# Designing a nanobody against PaREP6

The target is PaREP6, from the TACK group: MEKWKKLEEEAREIRRSEADWNFIESQPPKIRAALKFYVETGDLYVASRIADMSIEEFNDLRKRAGIPNVC

The starting nanobody binder, numbered sequentially along its chain: QVQLQESGGGLVQAGGSLRLSCAASGSIDSIAPMGWYRQAPGKQREFVAISYRGIDFDAGSVKGRFTISRDNAKNTVYLQMNSLEPEDTAVYYCNVWWNGRDYWGQGTQVTVSA

In silico complex, binder last:
Amino acid sequence: MEKWKKLEEEAREIRRSEADWNFIESQPPKIRAALKFYVETGDLYVASRIADMSIEEFNDLRKRAGIPNVC
Amino acid sequence: QVQLQESGGGLVQAGGSLRLSCAASGSIDSIAPMGWYRQAPGKQREFVAISYRGIDFDAGSVKGRFTISRDNAKNTVYLQMNSLEPEDTAVYYCNVWWNGRDYWGQGTQVTVSA
Repeated sequence: MEKWKKLEEEAREIRRSEADWNFIESQPPKIRAALKFYVETGDLYVASRIADMSIEEFNDLRKRAGIPNVC
Repeated sequence: QVQLQESGGGLVQAGGSLRLSCAASGSIDSIAPMGWYRQAPGKQREFVAISYRGIDFDAGSVKGRFTISRDNAKNTVYLQMNSLEPEDTAVYYCNVWWNGRDYWGQGTQVTVSA
């Protein structure tokens, strides 16, 4: 049993279910893409680069989008 | 060091298709994020698609028309672009994030005529 993959899938589902999709869908295309990428991967750094902002700035955006920091 | 080589760009009529390729040379891990960005004249560089840890993800503006794929054995990513529109005209850049650094290709021009 690949426990690591099961935990990753569970974390992804938590991010998907708790995210504020109205907020995410209302964002400009670049920001929307970055938030959706974060929902799918939990990778804060790569998501911040897609959004063209600092990790600190993106982390604040993640919080506003209701996306829990679970990986 | 990592070097990226894009190919497959060109001139195509609206509604047409192109397939871009980007091969990475040097030592990179097969899990490194690899993807595509584009930049039209006078505009900021724009995210197009990324392949990372078995997840292929594209920007909403190209959803349904562009498909990224990856061959980890060759450290190569592809961008299949269908139903091309004049607004897709841009220089397309390959990107990989590896060992704390961004690496960028030289870019390949895609021009879509009406």

All structures and binding outcomes here are computed predictions, not measurements.

Mutant 1. The substitution D102E lengthens an acidic side chain in the binder's CDR3 loop, where Asp102 forms a salt bridge with the target's Arg49. It is expected to make little difference, so the starting design remains the parent. Glu102 carries the same charge but finds no steady partner on the target. The contacts do not explain why losing the bridge costs so little.

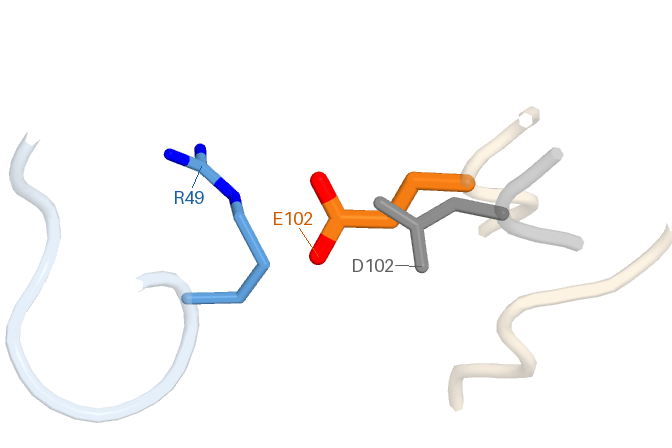
D102E beside the target's Arg49, with the old side chain in gray, the new one in orange and the target in blue. Here and below, any dashes link polar atoms that lie close in one sampled model; the discussion ignores those that don't recur across predictions.

Mutant 2. I55N/F57W changes two CDR2 residues: Ile55, which rests against the target's Thr41, and Phe57, which lies across its helical residues Ala33, Lys36 and Phe37. The pair is expected to hurt badly and is dropped. The mutant cannot be placed on the target with confidence. A polar asparagine may spoil one hydrophobic contact, or the larger tryptophan may crowd the other, but their effects cannot be separated.

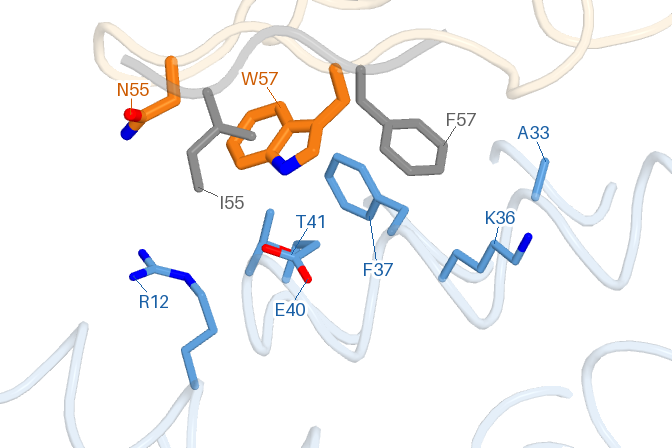
I55N/F57W with the target's Ala33, Lys36, Phe37, Glu40 and Thr41.

Mutant 3. In CDR3, W97L replaces a tryptophan that leans on the target's Tyr45 and Arg49. This is expected to help, and the mutant becomes the parent. Leu97 still meets Arg49 but now touches the target's Val46 in place of Tyr45. A compact, branched side chain plausibly fits between the valine and the arginine's hydrocarbon stem better than a broad, flat ring does.

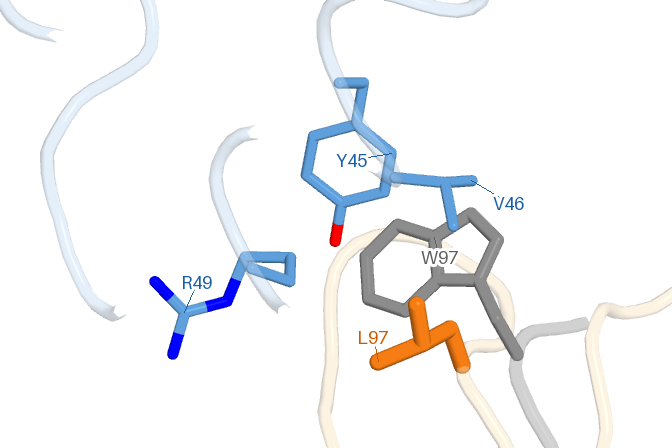
W97L with the target's Tyr45, Val46 and Arg49.

Mutant 4. I50F puts an aromatic ring in CDR2, where the binder's Ile50 sits against the target's Phe37. It is expected to hurt severely, so isoleucine stays. No reliable binding arrangement emerges from the prediction. Two phenylalanines can pack well together when there is room, and the likeliest reading is that this site cannot accommodate a second rigid ring.

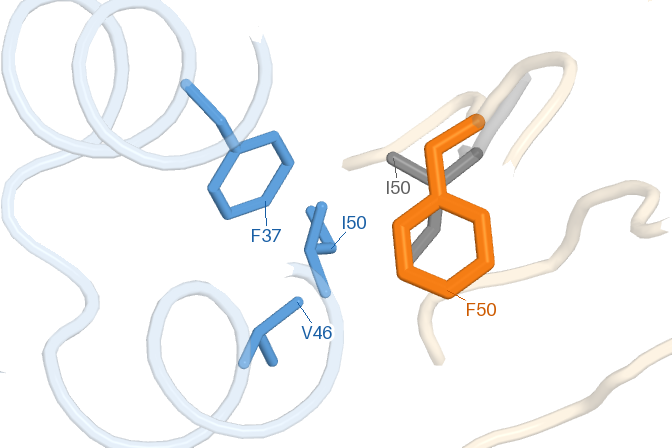
The binder's I50F with the target's Phe37, Val46 and Ile50.

Mutant 5. I55T makes the CDR2 residue that covers the target's Thr41 smaller and more polar. The substitution is expected to hurt and is not kept. Thr55 only grazes Thr41, and the binder's nearby Phe57 loses contact with the target's Ala33. Threonine branches as isoleucine does but offers less hydrocarbon surface, which probably loosens the packing along this stretch of the loop.

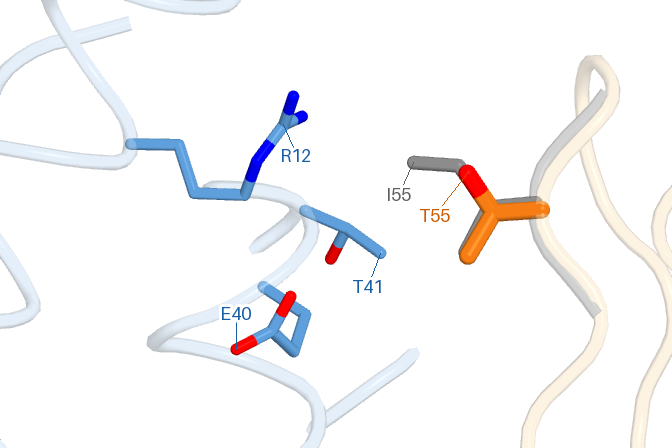
I55T with the target's Arg12, Glu40 and Thr41.

Mutant 6. D102E returns, now in a parent carrying Leu97, where Asp102 still pairs with the target's Arg49. This time it is expected to help, and it joins the parent. Glu102 holds the salt bridge that it failed to make in mutant 1. Only W97L distinguishes the two cases, and binder position 97 also touches Arg49, so the smaller leucine may let the arginine meet the longer acid at a better angle. The value of a substitution can depend on its neighbors.

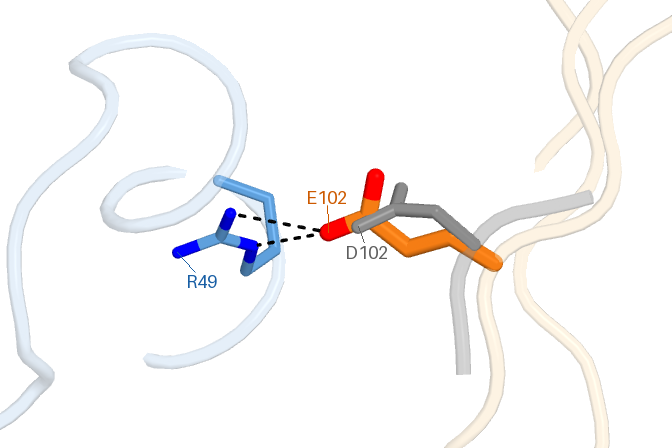
D102E with the target's Arg49.

Mutant 7. R101V removes a positive charge from CDR3, at an arginine with no lasting contact with the target. The expected effect is neutral, and the parent keeps Arg101. Valine does not engage the target either, which probably explains why such a large chemical change matters so little, even right beside the binder's Glu102.

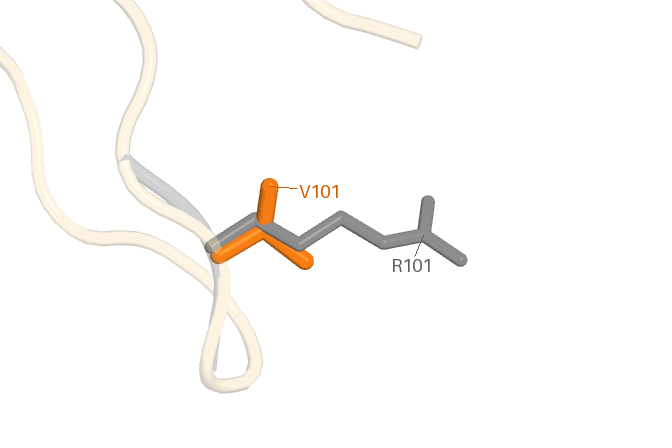
R101V, with no target residue near enough to be drawn.

Mutant 8. I50F is made again, with Leu97 and Glu102 both in place and the binder's Ile50 still against the target's Phe37. It is expected to hurt as decisively as before and is discarded. Once more the nanobody has no dependable position on the target. The change in CDR3 apparently does nothing to make room for a ring in CDR2.

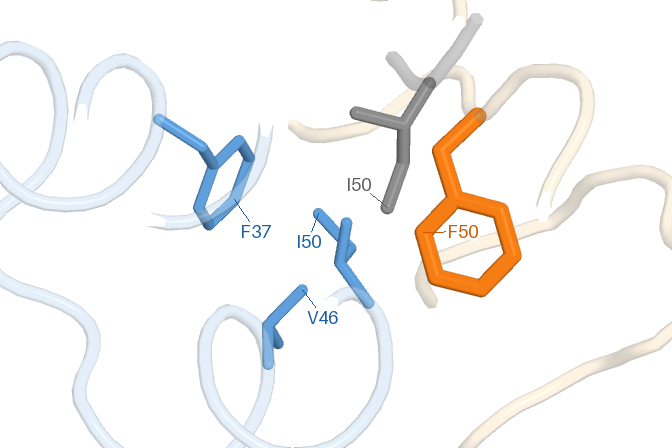
The binder's I50F among the target's Phe37, Val46 and Ile50.

Mutant 9. Y52D replaces a CDR2 tyrosine that hydrogen-bonds to the target's Asp43 and lies against both that residue and Val46. The change is expected to help, giving a new parent. Asp52 touches the target's Phe37 and sits close to Asp43, a meeting of like charges that would normally be unfavorable. However, the binder's Arg53 now settles against Asp43 and forms a salt bridge with it. Removing the bulky tyrosine may open the way for the arginine, with a gain that outweighs the repulsion.

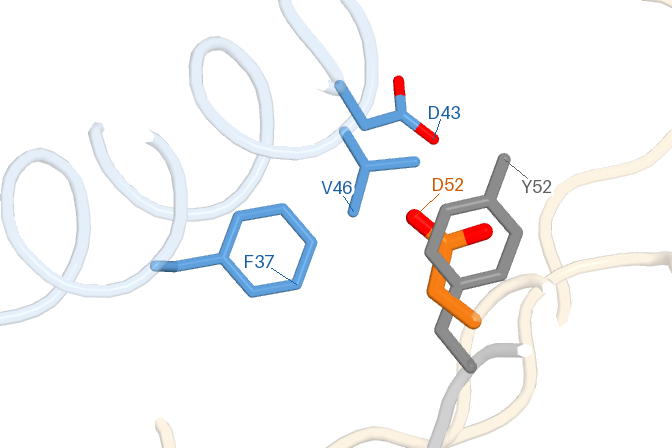
Y52D with the target's Phe37, Asp43 and Val46.

Mutant 10. F57N swaps a small amide for the CDR2 ring that, in the current parent, spans the target's Lys36, Phe37 and Glu40. This is expected to hurt greatly, and Phe57 is retained. The model gives no trustworthy complex from which to read new contacts. Lysine and glutamate have hydrocarbon stems beneath their charged tips, and with Phe37 they likely form a greasy patch that asparagine covers poorly.

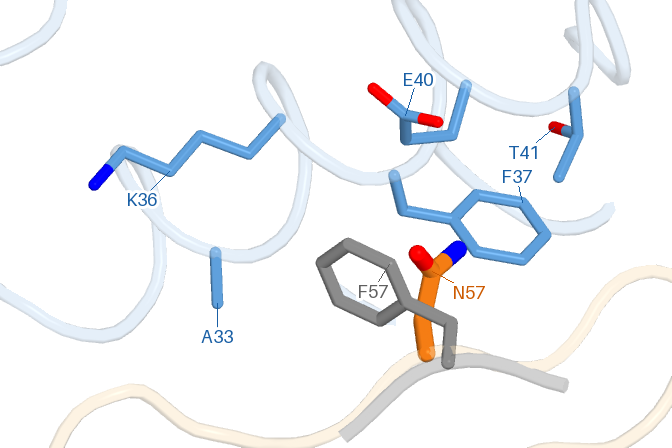
F57N overlaid on the parent's pose, with the target's Ala33, Lys36, Phe37, Glu40 and Thr41.

Mutant 11. I31S/N99G shrinks Ile31 in CDR1 and Asn99 in CDR3, neither of which touches the target consistently. Together they are expected neither to help nor to hurt, so the parent is unchanged. Ser31 and Gly99 make no steady contacts either, suggesting that these side chains have little part in the interface.

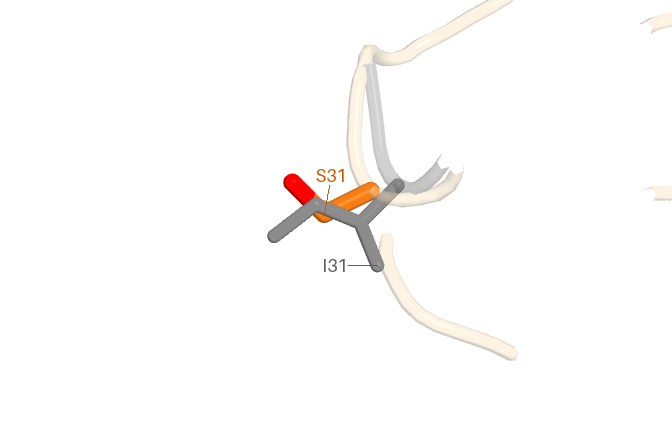
I31S, with no target residue close enough to show.

Mutant 12. G100W adds the largest side chain at a CDR3 glycine that just brushes the target's Tyr45. Little change in binding is expected, and glycine stays. Trp100 does pack against Tyr45, so the contacts alone do not account for the result. Perhaps the added surface is offset by the loss of glycine's backbone freedom.

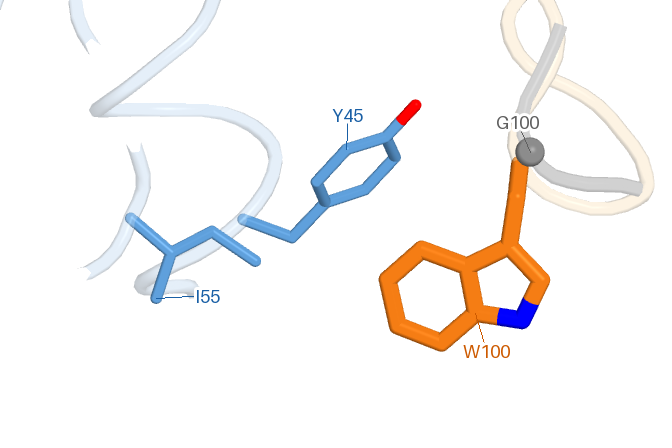
G100W with the target's Tyr45 and Ile55.

Mutant 13. R53T/F57Y alters two CDR2 residues. Arg53 lies against the target's Asp43, forms a salt bridge with it and hydrogen-bonds to the backbone of Thr41, while Phe57 covers the target's Lys36, Phe37 and Glu40. The combination is expected to hurt a great deal and is set aside. How this mutant would dock is uncertain. Threonine cannot supply arginine's charge or reach, and tyrosine's hydroxyl may be awkward to bury, so either could be responsible.

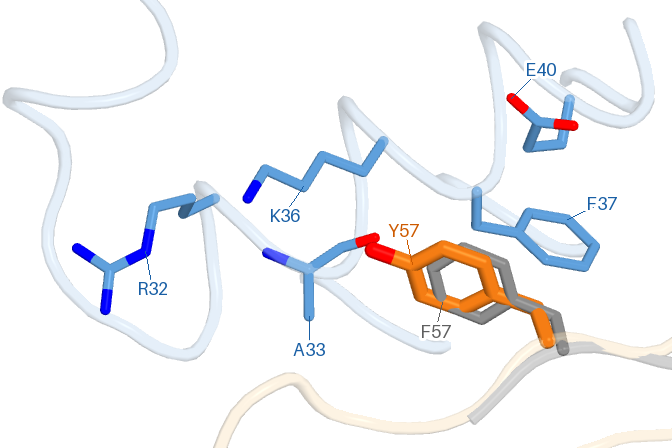
F57Y overlaid on the parent's pose, with the target's Arg32, Ala33, Lys36, Phe37 and Glu40.

Mutant 14. I55N/F57Y adds polar groups where the binder's Ile55 meets the target's Thr41 and its Phe57 meets the target's Lys36, Phe37 and Glu40. These substitutions are expected to hurt heavily, and neither is carried forward. No convincing bound structure is predicted. Mutant 5 gives reason to suspect the polar residue at position 55, so this result cannot show whether Tyr57 would be tolerated alone.

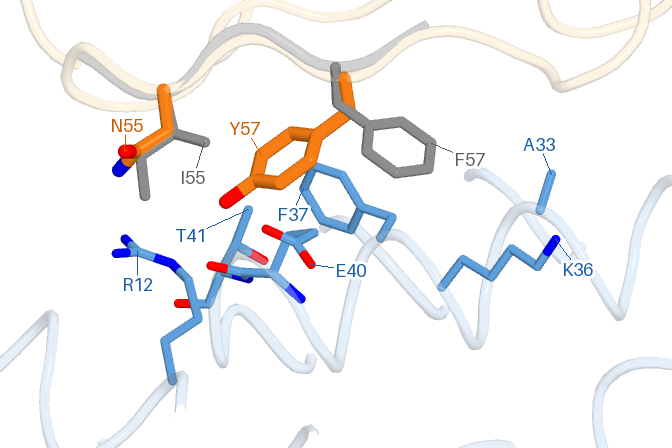
I55N/F57Y overlaid on the parent's pose, with the target's Lys36, Phe37, Glu40 and Thr41.

Mutant 15. D52A/R53Y removes two adjacent charges from CDR2. Asp52 touches the target's Phe37 near Asp43, and Arg53 engages both Asp43 and the target's backbone at Thr41. The mutant is expected to hurt binding sharply, leaving the parent as it is. Its placement is too doubtful to assign contacts. Alanine should relieve the repulsion between the aspartates, so losing the arginine's salt bridge is a plausible cause, though neither substitution is tested separately.

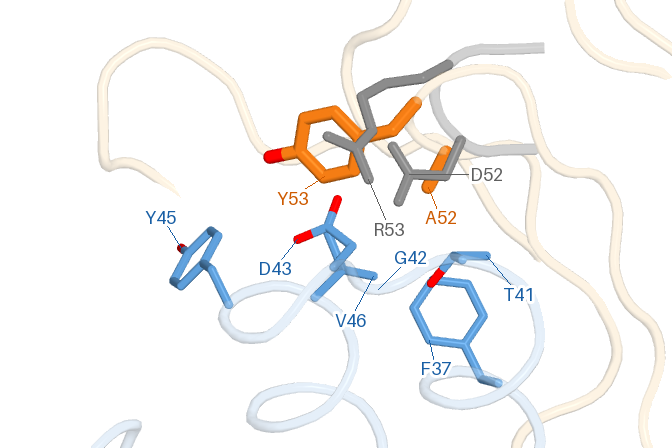
D52A/R53Y overlaid on the parent's pose, with the target's Phe37, Thr41, Gly42 and Asp43.

Mutant 16. F57V puts a short hydrophobic side chain in place of the binder's ring over the target's Lys36, Phe37 and Glu40. It is expected to hurt badly and is rejected. Val57 reaches only Phe37, and the binder's Arg53 loses both its packing and its salt bridge with the target's Asp43. Hydrophobicity alone seems insufficient here: the ring's breadth may also hold CDR2 where the arginine can reach its partner.

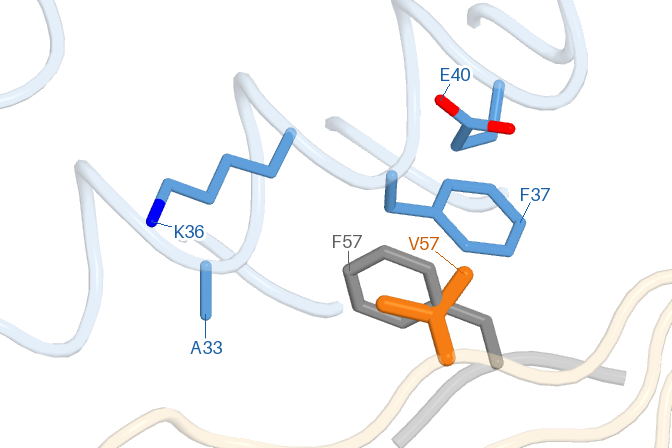
F57V with the target's Ala33, Lys36, Phe37 and Glu40.

Mutant 17. I50L exchanges the CDR2 isoleucine on the target's Phe37 for its isomer. The swap is expected to hurt severely, so the parent keeps Ile50. Leu50 still touches Phe37 and even adds the target's Val46, so lost contacts are not the explanation. Taken with I50F, the result suggests that the site needs isoleucine's particular shape, which branches right next to the backbone.

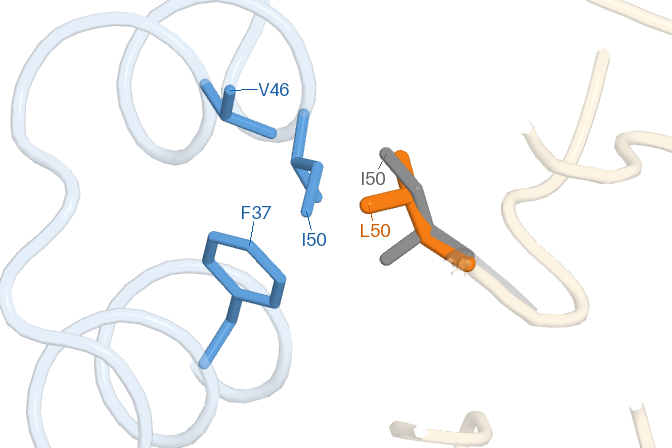
The binder's I50L with the target's Phe37, Val46 and Ile50.

Mutant 18. P33A/D58A places alanines at Pro33 in CDR1, which rests on the target's Val46, and at Asp58 in CDR2, which has no stable target contact. The pair is expected to help, and both are kept. The binder's Ala33 still meets Val46, while Ala58 remains unengaged. Elsewhere, Arg53 gains a hydrogen bond to the backbone of the target's Gly42, and Leu97 loses a contact with the target's Tyr45 that it makes in the parent. Replacing the rigid proline or removing the charge may let the loops settle differently, but neither can be credited alone.

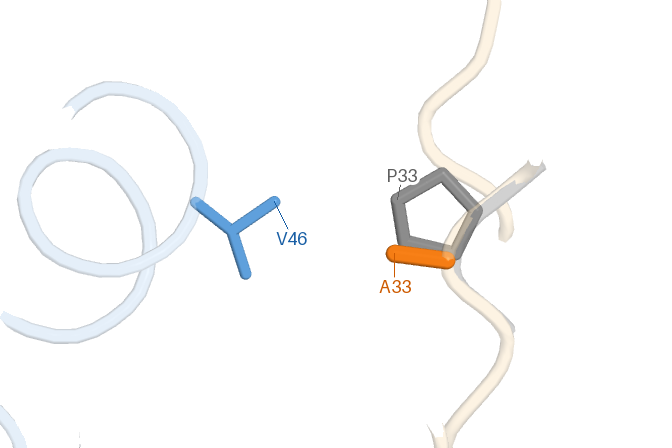
The binder's P33A with the target's Val46.

The best design is mutant 18, which carries P33A/Y52D/D58A/W97L/D102E. It is predicted to bind far better than the starting nanobody, and its interface is modelled with confidence.

Its sequence is: QVQLQESGGGLVQAGGSLRLSCAASGSIDSIAAMGWYRQAPGKQREFVAISDRGIDFAAGSVKGRFTISRDNAKNTVYLQMNSLEPEDTAVYYCNVLWNGREYWGQGTQVTVSA

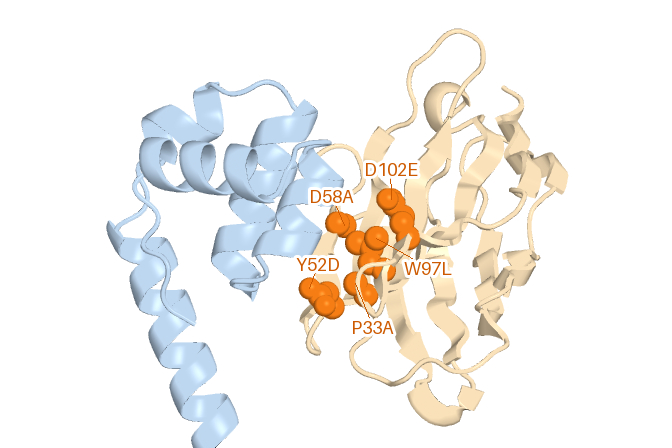
The whole final complex, with the target in pale blue, the binder in pale orange and the side chains that differ from the start as orange spheres.

Against PaREP6, the predictions favor a closely fitted hydrophobic CDR2. The binder's Ile50 sits on the target's Phe37, Ile55 covers the target's Thr41, and the ring of Phe57 spans the target's Ala33, Lys36, Phe37 and Glu40. Beside them, a long, positive Arg53 pairs with the target's Asp43 and hydrogen-bonds to its backbone at Thr41 and Gly42. That salt bridge appears once binder position 52 holds a small aspartate in place of tyrosine.

Around the target's Val46 and Arg49, the predictions favor a compact leucine at binder position 97 and, with it in place, a glutamate at 102 for the salt bridge. The binder's Ala33 also touches Val46, and its framework residue Phe47, never varied, rests on the target's Ile50. The substitutions tried at binder positions 31, 99, 100 and 101 offer no expected gain. Those to avoid, by these predictions, are leucine or phenylalanine at 50, a smaller polar residue at 55, loss of the ring at 57 and, less certainly because it is never changed alone, replacement of Arg53.